Redesigning a nanobody against a DUF3572 family protein

The target, a DUF3572 family protein from Sphingosinicellaceae or possibly one domain of it, has this sequence: MGQGGHERTAPPAEGAANEAWDVLMLRALAVIVAEEHLRSRFLALTGYTPHDLVARAGRPDLRHAVADFLAGHEPDLRFVAARLGLEPRRLCAPC

The starting nanobody has this sequence: QVKLQESGGGLVQPGESLTLSCAVSVRLPSILLSGWYRQAPGKQREMVASISGDGTTKYLDSVKGRFTVSRDNTKNTVKLQMNSLKPEDTAIYYCNAVGTYWGILGEYWGQGTQVTVSS

Co-folded model of the target and the binder:
């Protein structure tokens, strides 16, 4: 009966109210990379290589690619938003 | 295995100072963003301070001028100097980092450290 599963105190359920969009896109990219099915689809759709995810992670073009990816794939948007503890609209304004 | 461990929390009086440290178990050759969040009971978690890979810092308005975030890559640590503490600063403080490790981008969180400022 080992119920040592107290709350993990991980990311907030609603996200931080003051997080800037570029911070949210970077955190979303980290979620995408961590989930193989998302990572594979992201690379296939965007044409980036695995090396680019390291070399370009802080660049505006990669942030825009993340935004476009999420805007085009509602199930992925909802998955990433849930992992970040945010409403999907925080990650996709045109949704 | 990347692990973040906070230390330096505790109980203090208003006006006092604390320094929080976040030890990163391995060197992250590319830290894109690191910093501190806090969450008080019944409140939404908020970003307190961040420091980007290029050294740019950002702060929650209510802590500007009182808190300073810094990173020491030689000691593999991120610190939060908290001066002029107020009861409103009472919260669990979490360290966060986004960076690359063995060619993989990741986001990492600590377990949190309690800061209590008596009223």
């Amino acid at each position: 009966m080992g119920q040592g599963g107290h709350e993990r105190t991980a990311p907030p359920a609603e996200g931080a109210a003051n997080e800037a969009w570029d911070v949210l896109m970077l955190r979303a990219l980290a979620v995408i990379v961590a989930e193989e099915h998302l990572r594979s689809r992201f690379l296939a759709l965007t044409g980036y290589t695995p090396h680019d995810l390291v070399a370009r992670a802080g660049r505006p073009d990669l942030r825009h690619a993340v935004a476009d990816f999420l805007a085009g794939h509602e199930p992925d948007l909802r998955f990433v938003a849930a992992r970040l503890g945010l409403e999907p609209r925080r990650l996709c304004a045109p949704c | 295995q990347v692990k973040l461990q906070e230390s330096g929390g505790g109980l203090v009086q208003p006006g006092e100072s604390l320094t929080l440290s976040c030890a990163v178990s391995v060197r992250l050759p590319s830290i894109l963003l690191s910093g501190w969040y806090r969450q008080a009971p019944g409140k939404q978690r908020e970003m307190v301070a961040s420091i980007s890979g290029d050294g740019t810092t950002k702060y929650l308005d209510s802590v500007k001028g009182r808190f300073t975030v810094s990173r020491d890559n030689t000691k593999n640590t991120v610190k939060l100097q908290m001066n002029s503490l107020k009861p409103e600063d009472t919260a669990i403080y979490y360290c966060n980092a986004v960076g690359t490790y063995w060619g993989i981008l990741g986001e990492y969180w600590g377990q949190g450290t309690q800061v209590t400022v008596s009223s």

Residues are numbered sequentially along each chain, without an antibody numbering scheme. The site centres on the target's helical residues V23, L26, R27, L29, A30, V33, V54 and A57, which face the binder's CDR1 and CDR3 loops. A target loop including A16, N18 and E19 lies against the binder's framework.

All structures and binding effects here are computed, and none is measured. Each design changes the running best, initially the starting nanobody, and is compared with it.

Q: Evaluate the effect of D54E on the binder's predicted affinity for the target.

A: There is no discernible effect on predicted affinity. Binder position 54, in CDR2, makes no steady target contact with either acid, so the extra length seems to reach nothing useful. D54 stays.

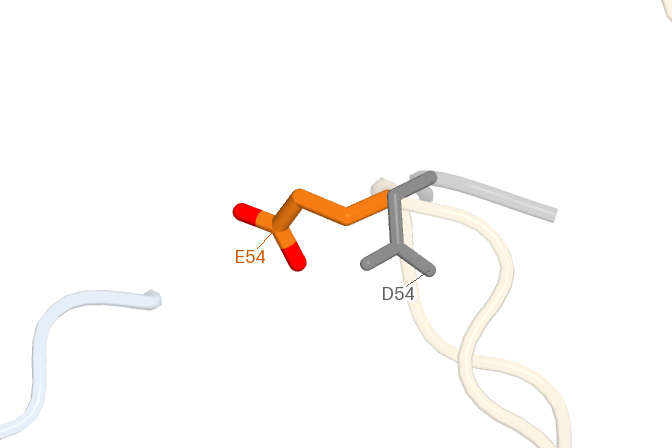
D54E, with no target residue near enough to draw; close-ups show old side chains in gray, new ones in orange and target residues in blue. Here and below, any dashes link polar atoms that lie close in one sampled model; the description keeps to bonds found in a majority of the models.

Q: How would G106P+E107R change the binder's modelled engagement with the target?

A: It greatly weakens modelled engagement. In CDR3, G106 grazes target A30, while E107 packs against target R27 and forms a salt bridge with it. The variant has no reliable pose. Arginine facing arginine could repel, and proline could constrain the loop, but their effects cannot be separated. Neither is kept.

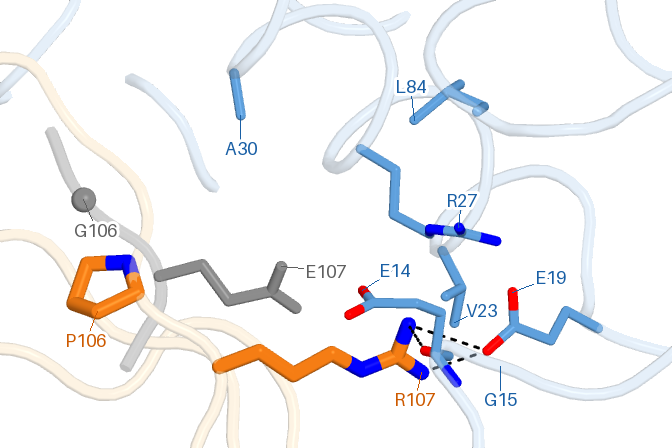
G106P+E107R, with nearby target residues including V23, R27 and A30.

Q: Would E107W likely compromise the binder's predicted hold on the target?

A: Yes, the predicted hold loosens, and the binder's placement becomes uncertain. Tryptophan is bulky and uncharged, so it cannot replace the salt bridge to target R27, which plausibly explains the loss. E107 stays.

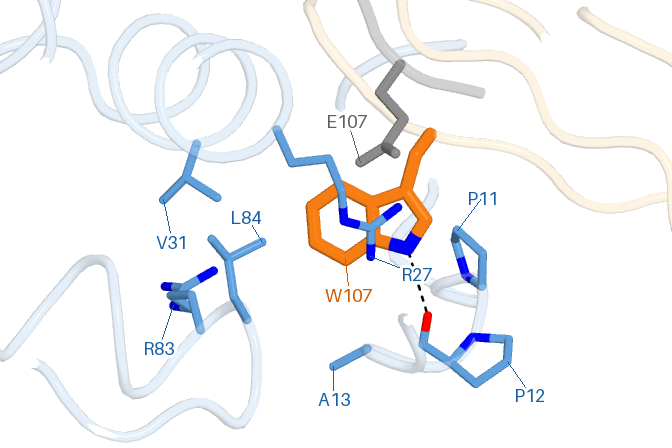
E107W, with nearby target residues including P11, R27 and L84.

Q: What would you expect from V98Q+T100S?

A: Expect much weaker binding. These CDR3 residues meet nonpolar side chains: V98 rests on target L26, and T100 on target V54. Glutamine adds polarity and serine removes a methyl group, so either might spoil that packing, though no dependable pose emerges to show how. Both are discarded.

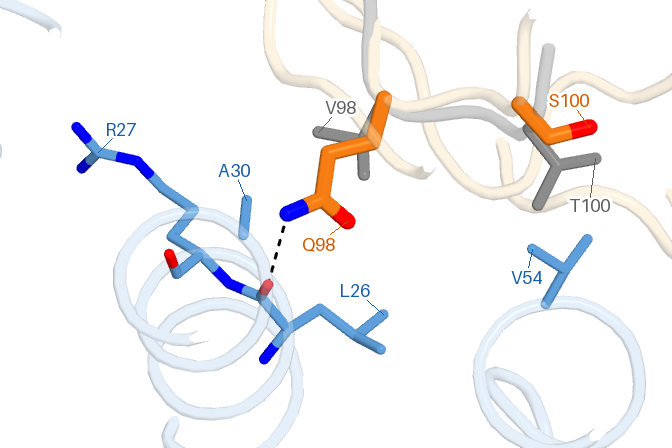
V98Q+T100S, with target L26, R27, A30 and V54.

Q: How would E107D change the predicted interaction with the target?

A: It strengthens the predicted interaction. Aspartate retains both the packing and the salt bridge with target R27. Binder N96 also gains a hydrogen bond to R27, and binder L32 now touches target G58. The shorter acid may hold the arginine where other partners can reach it. This design becomes the running best.

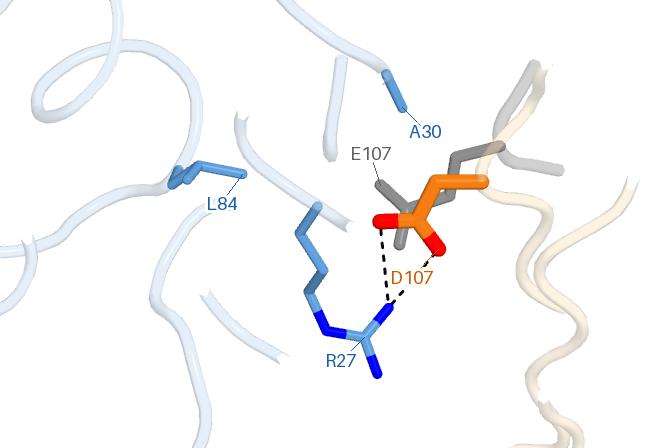
E107D, with target R27, A30 and L84.

Q: Evaluate the effect of N96W+G103Y on predicted affinity.

A: Predicted affinity falls sharply. In CDR3, N96 hydrogen-bonds to target R27, and G103 only brushes target V54. With large rings at both positions, the complex cannot be modelled confidently. Crowding or loss of the hydrogen bond could be responsible, and neither change is retained.

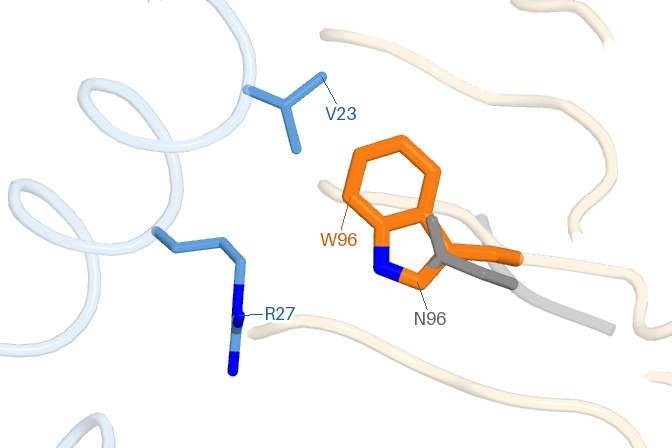
N96W, with target V23 and R27.

Q: How would L33S+N96Y alter modelled engagement?

A: Modelled engagement is far weaker. L33, in CDR1, packs against target V23, whereas serine only skims V23 and L26. Binder Y96 trades the hydrogen bond to target R27 for packing on V23, which binder M47 also reaches. Elsewhere, binder Y37 loses a hydrogen bond to R27, binder R45 loses a backbone hydrogen bond with target A17, and binder L32 leaves target G58. The new packing apparently cannot offset these losses, and the pair is dropped.

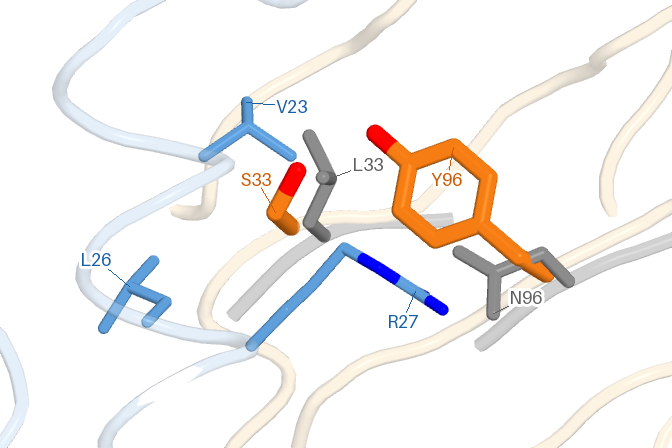
L33S+N96Y, with target V23, L26 and R27.

Q: Would L32Y be likely to compromise the binder's hold?

A: Unlikely; the hold is predicted to tighten. In CDR1, leucine packs against target L26, A57 and G58. Tyrosine gives up L26, keeps A57 and G58, and hydrogen-bonds to the backbone of target V54. A ring with a polar tip seems suited to this mix of nonpolar surface and accessible backbone. Framework Q39 of the binder also gains a hydrogen bond to target E14. L32Y joins the running best.

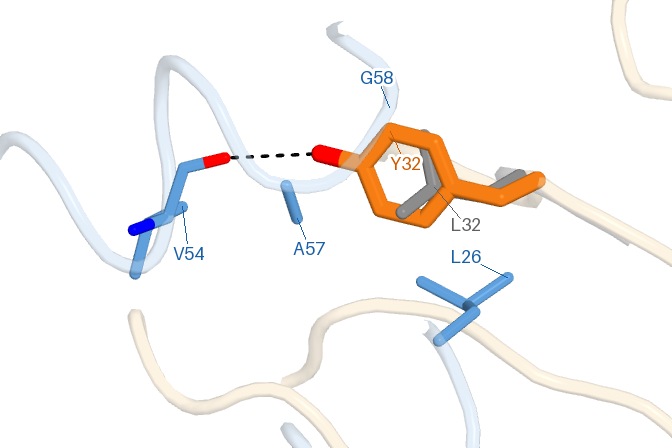
L32Y, with target L26, V54, A57 and G58.

Q: What would you expect if V98G+T100R were applied?

A: Expect binding to weaken greatly, with no trustworthy pose. Glycine removes the binder side chain that packs on target L26, while arginine brings a long, charged group beside nonpolar target V54. Either could be harmful, and both are set aside.

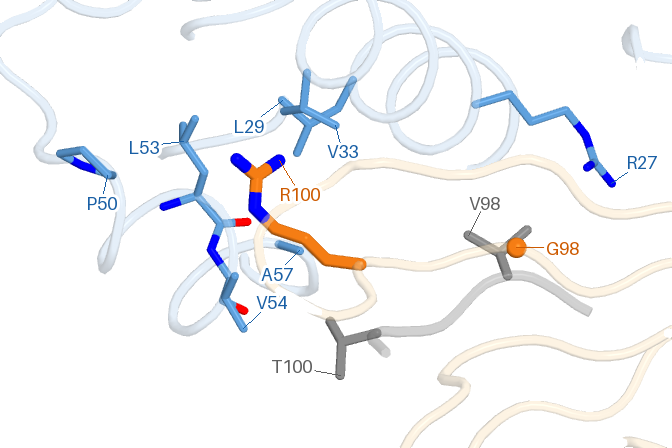
V98G+T100R overlaid on the earlier design's pose, with target residues including R27, L53 and V54.

Q: How would N96Y+G103F affect the predicted interaction?

A: It weakens the predicted interaction severely, leaving the pose unresolved. Rings again replace binder N96, a partner of target R27, and binder G103, at the edge of target V54. Position 96 is common to all the aromatic pairs tried so far, which casts suspicion on it without isolating it. The running best stands.

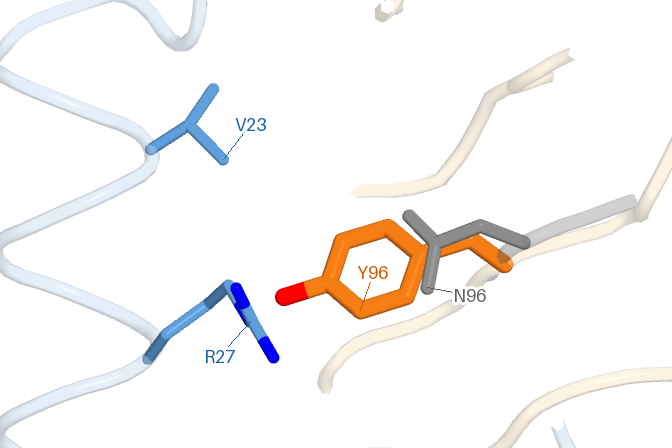
N96Y, with target V23 and R27.

Q: Evaluate the effect of L33V+K58R on predicted affinity.

A: Predicted affinity increases. Binder V33 preserves the leucine's packing on target V23. In CDR2, K58 has no steady contact, but arginine forms a salt bridge with target D22, perhaps helped by its broader charged group. Binder V98 and L105 both lose packing on target L26. The bridge is a plausible source of the gain, although neither change is tested alone. Both are carried forward.

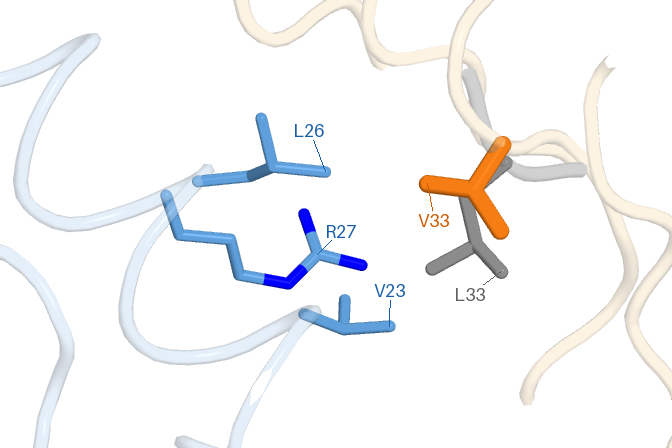
L33V, with target V23, L26 and R27.

Q: How would N96I change modelled engagement?

A: It weakens modelled engagement drastically, and no convincing pose remains. Isoleucine is close to asparagine in size but is branched and cannot hydrogen-bond to target R27 through its side chain. This single change suggests that binder position 96 needs a compact polar group, consistent with the tryptophan and tyrosine results. N96 stays.

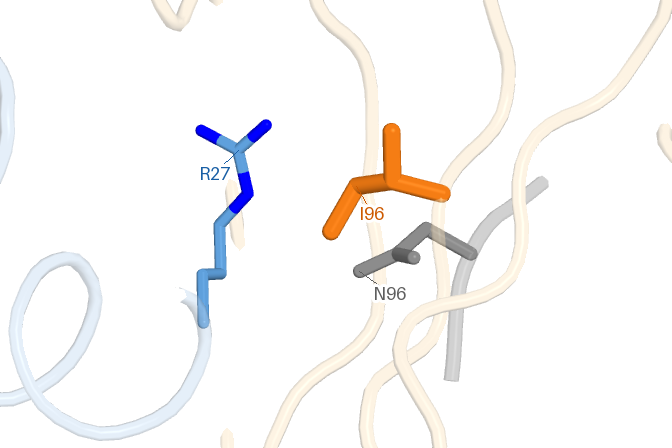
N96I, with target R27.

Q: Would L105I+D107E likely compromise the predicted hold?

A: Yes, the predicted hold weakens, and the pose shifts. L105, in CDR3, packs on target L29, A30 and A57; isoleucine exchanges A57 for target L53 and V54. Binder E107 still bridges to target R27. Binder V33 and V98 gain packing on target L26, and binder R58 on target A20. However, binder Y37 and Q39 lose their hydrogen bonds to target R27 and E14, and binder Y32 leaves target G58. Glutamate already fared worse than aspartate, so isoleucine's share is unclear. Neither is adopted.

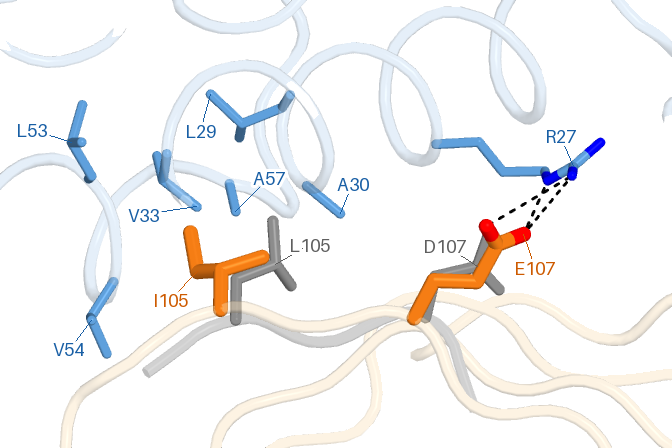
L105I+D107E, with target residues including R27, L29, A30, L53 and V54.

Q: What would you expect from V98I+T100S?

A: Expect stronger binding. Binder V98 now only grazes target L26 and R27, and the larger isoleucine packs against both. Binder S100 retains just a faint contact with target V54, and binder Y32 loses its packing on target G58. Better filling at position 98 probably supplies the gain. T100S also appeared with V98Q, which points to glutamine as the earlier problem, though the backgrounds differ. Both changes enter the running best.

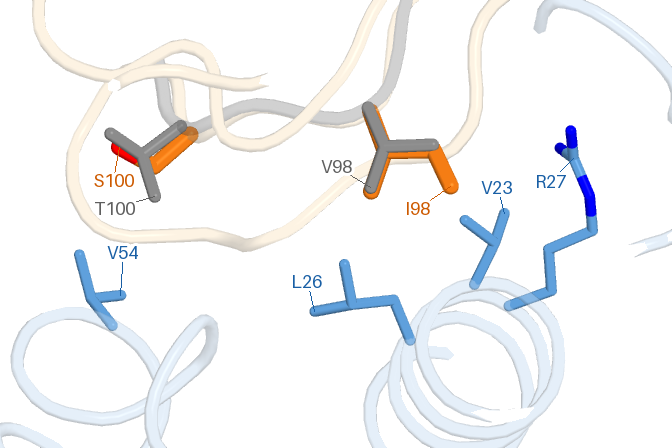
V98I+T100S, with target V23, L26, R27 and V54.

Q: How would Y108F change the predicted interaction?

A: It leaves the predicted interaction about the same. Neither ring at this CDR3 position contacts the target steadily, so the hydroxyl appears to matter little. Y108 stays.

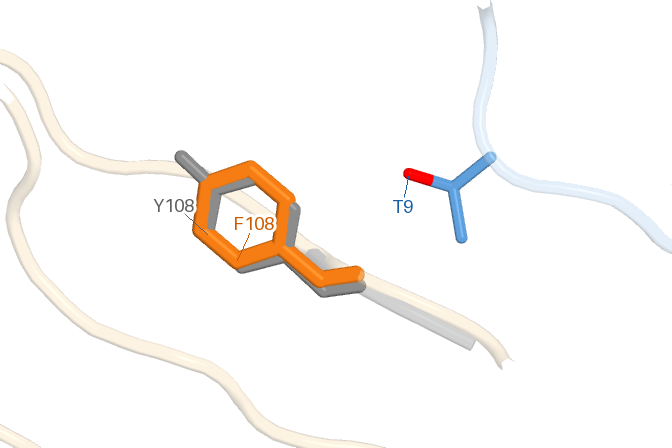
Y108F, with target T9.

Q: Evaluate the effect of L105T on predicted affinity.

A: Predicted affinity decreases. Binder L105 spans target L29, A30 and A57, while threonine reaches only A30. Binder Y32 picks up target L26, but a short, partly polar side chain at 105 probably leaves this hydrophobic patch underfilled. L105 stays.

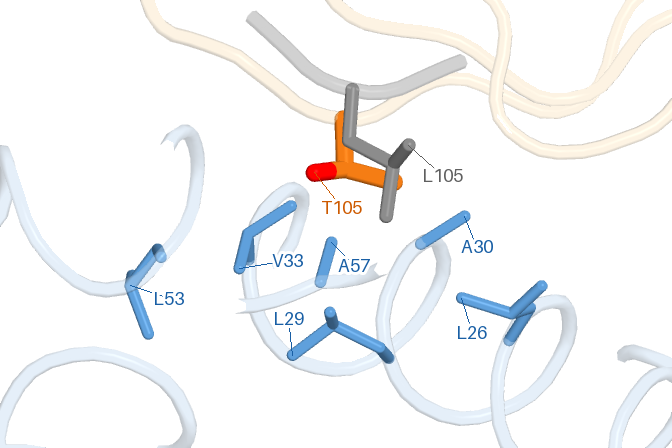
L105T, with target residues including L29, A30 and A57.

Q: How would R58K+G103W change modelled engagement?

A: It weakens modelled engagement. Binder K58 loses the salt bridge with target D22 and merely brushes target A20. Binder W103 packs on target H51, replacing glycine's marginal contact with target V54. The result fits a useful role for the bridge, though tryptophan may carry its own cost. Both are left out.

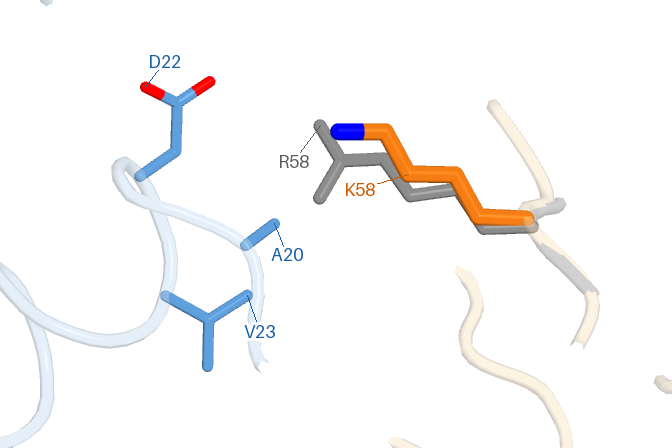
R58K, with target A20, D22 and V23.

Q: Would Y32D+S100W likely compromise the predicted hold?

A: Yes, the predicted hold is much weaker. Binder D32 still touches target A57, but hydrogen-bonds to the backbone of target G58 in place of V54. Binder W100 packs on target L53, V54 and A57, far beyond serine's light touch. Binder R58 gains target A20, while binder L105 loses A57. Tryptophan may crowd the leucine, or a charge may suit this surface poorly; the contacts do not settle which. Neither change is kept.

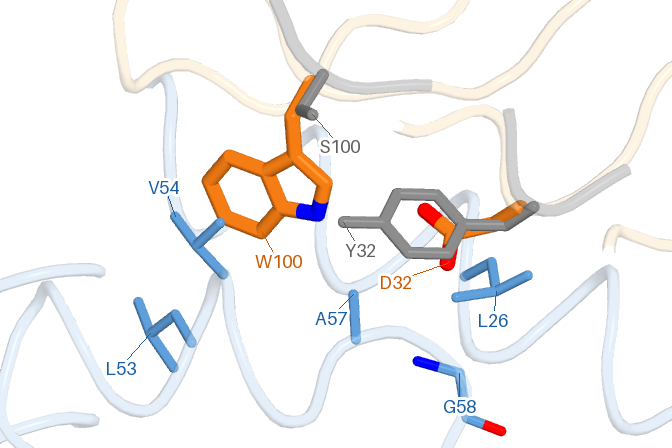
Y32D+S100W, with target L26, L53, V54, A57 and G58.

The best design overall carries L32Y+L33V+K58R+V98I+T100S+E107D. It has a confidently modelled interface and is predicted to bind far better than the start.

Its sequence is: QVKLQESGGGLVQPGESLTLSCAVSVRLPSIYVSGWYRQAPGKQREMVASISGDGTTRYLDSVKGRFTVSRDNTKNTVKLQMNSLKPEDTAIYYCNAIGSYWGILGDYWGQGTQVTVSS

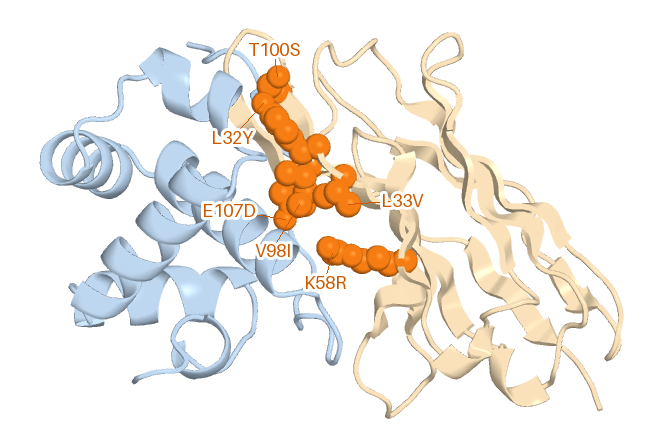
The final complex, with the target pale blue, the binder pale orange and side chains differing from the start as orange spheres.

The predictions favor a binder organised around target R27, with a short acid at binder position 107 and asparagine at 96, supported by framework Y37 and W109. For the nonpolar surface, they favor isoleucine at 98 against target L26 and R27, leucine at 105 across target L29, A30 and A57, and a hydrophobic residue such as valine at 33 against target V23. Tyrosine at 32 adds a hydrogen bond to the backbone of target V54, and arginine at 58 pairs with target D22. Binder Y37, Q39, Q44, R45 and M47 hydrogen-bond along the target loop from E14 to E19, although they are never varied.

The predictions disfavor replacing N96, removing the negative charge at 107 and putting threonine at 105. With less certainty, because the changes come in pairs, they also disfavor glycine or glutamine at 98, bulky residues at 100 or 103, proline at 106, aspartate at 32 and serine at 33. Conservative changes at binder positions 54 and 108, which lack steady target contacts, make little predicted difference.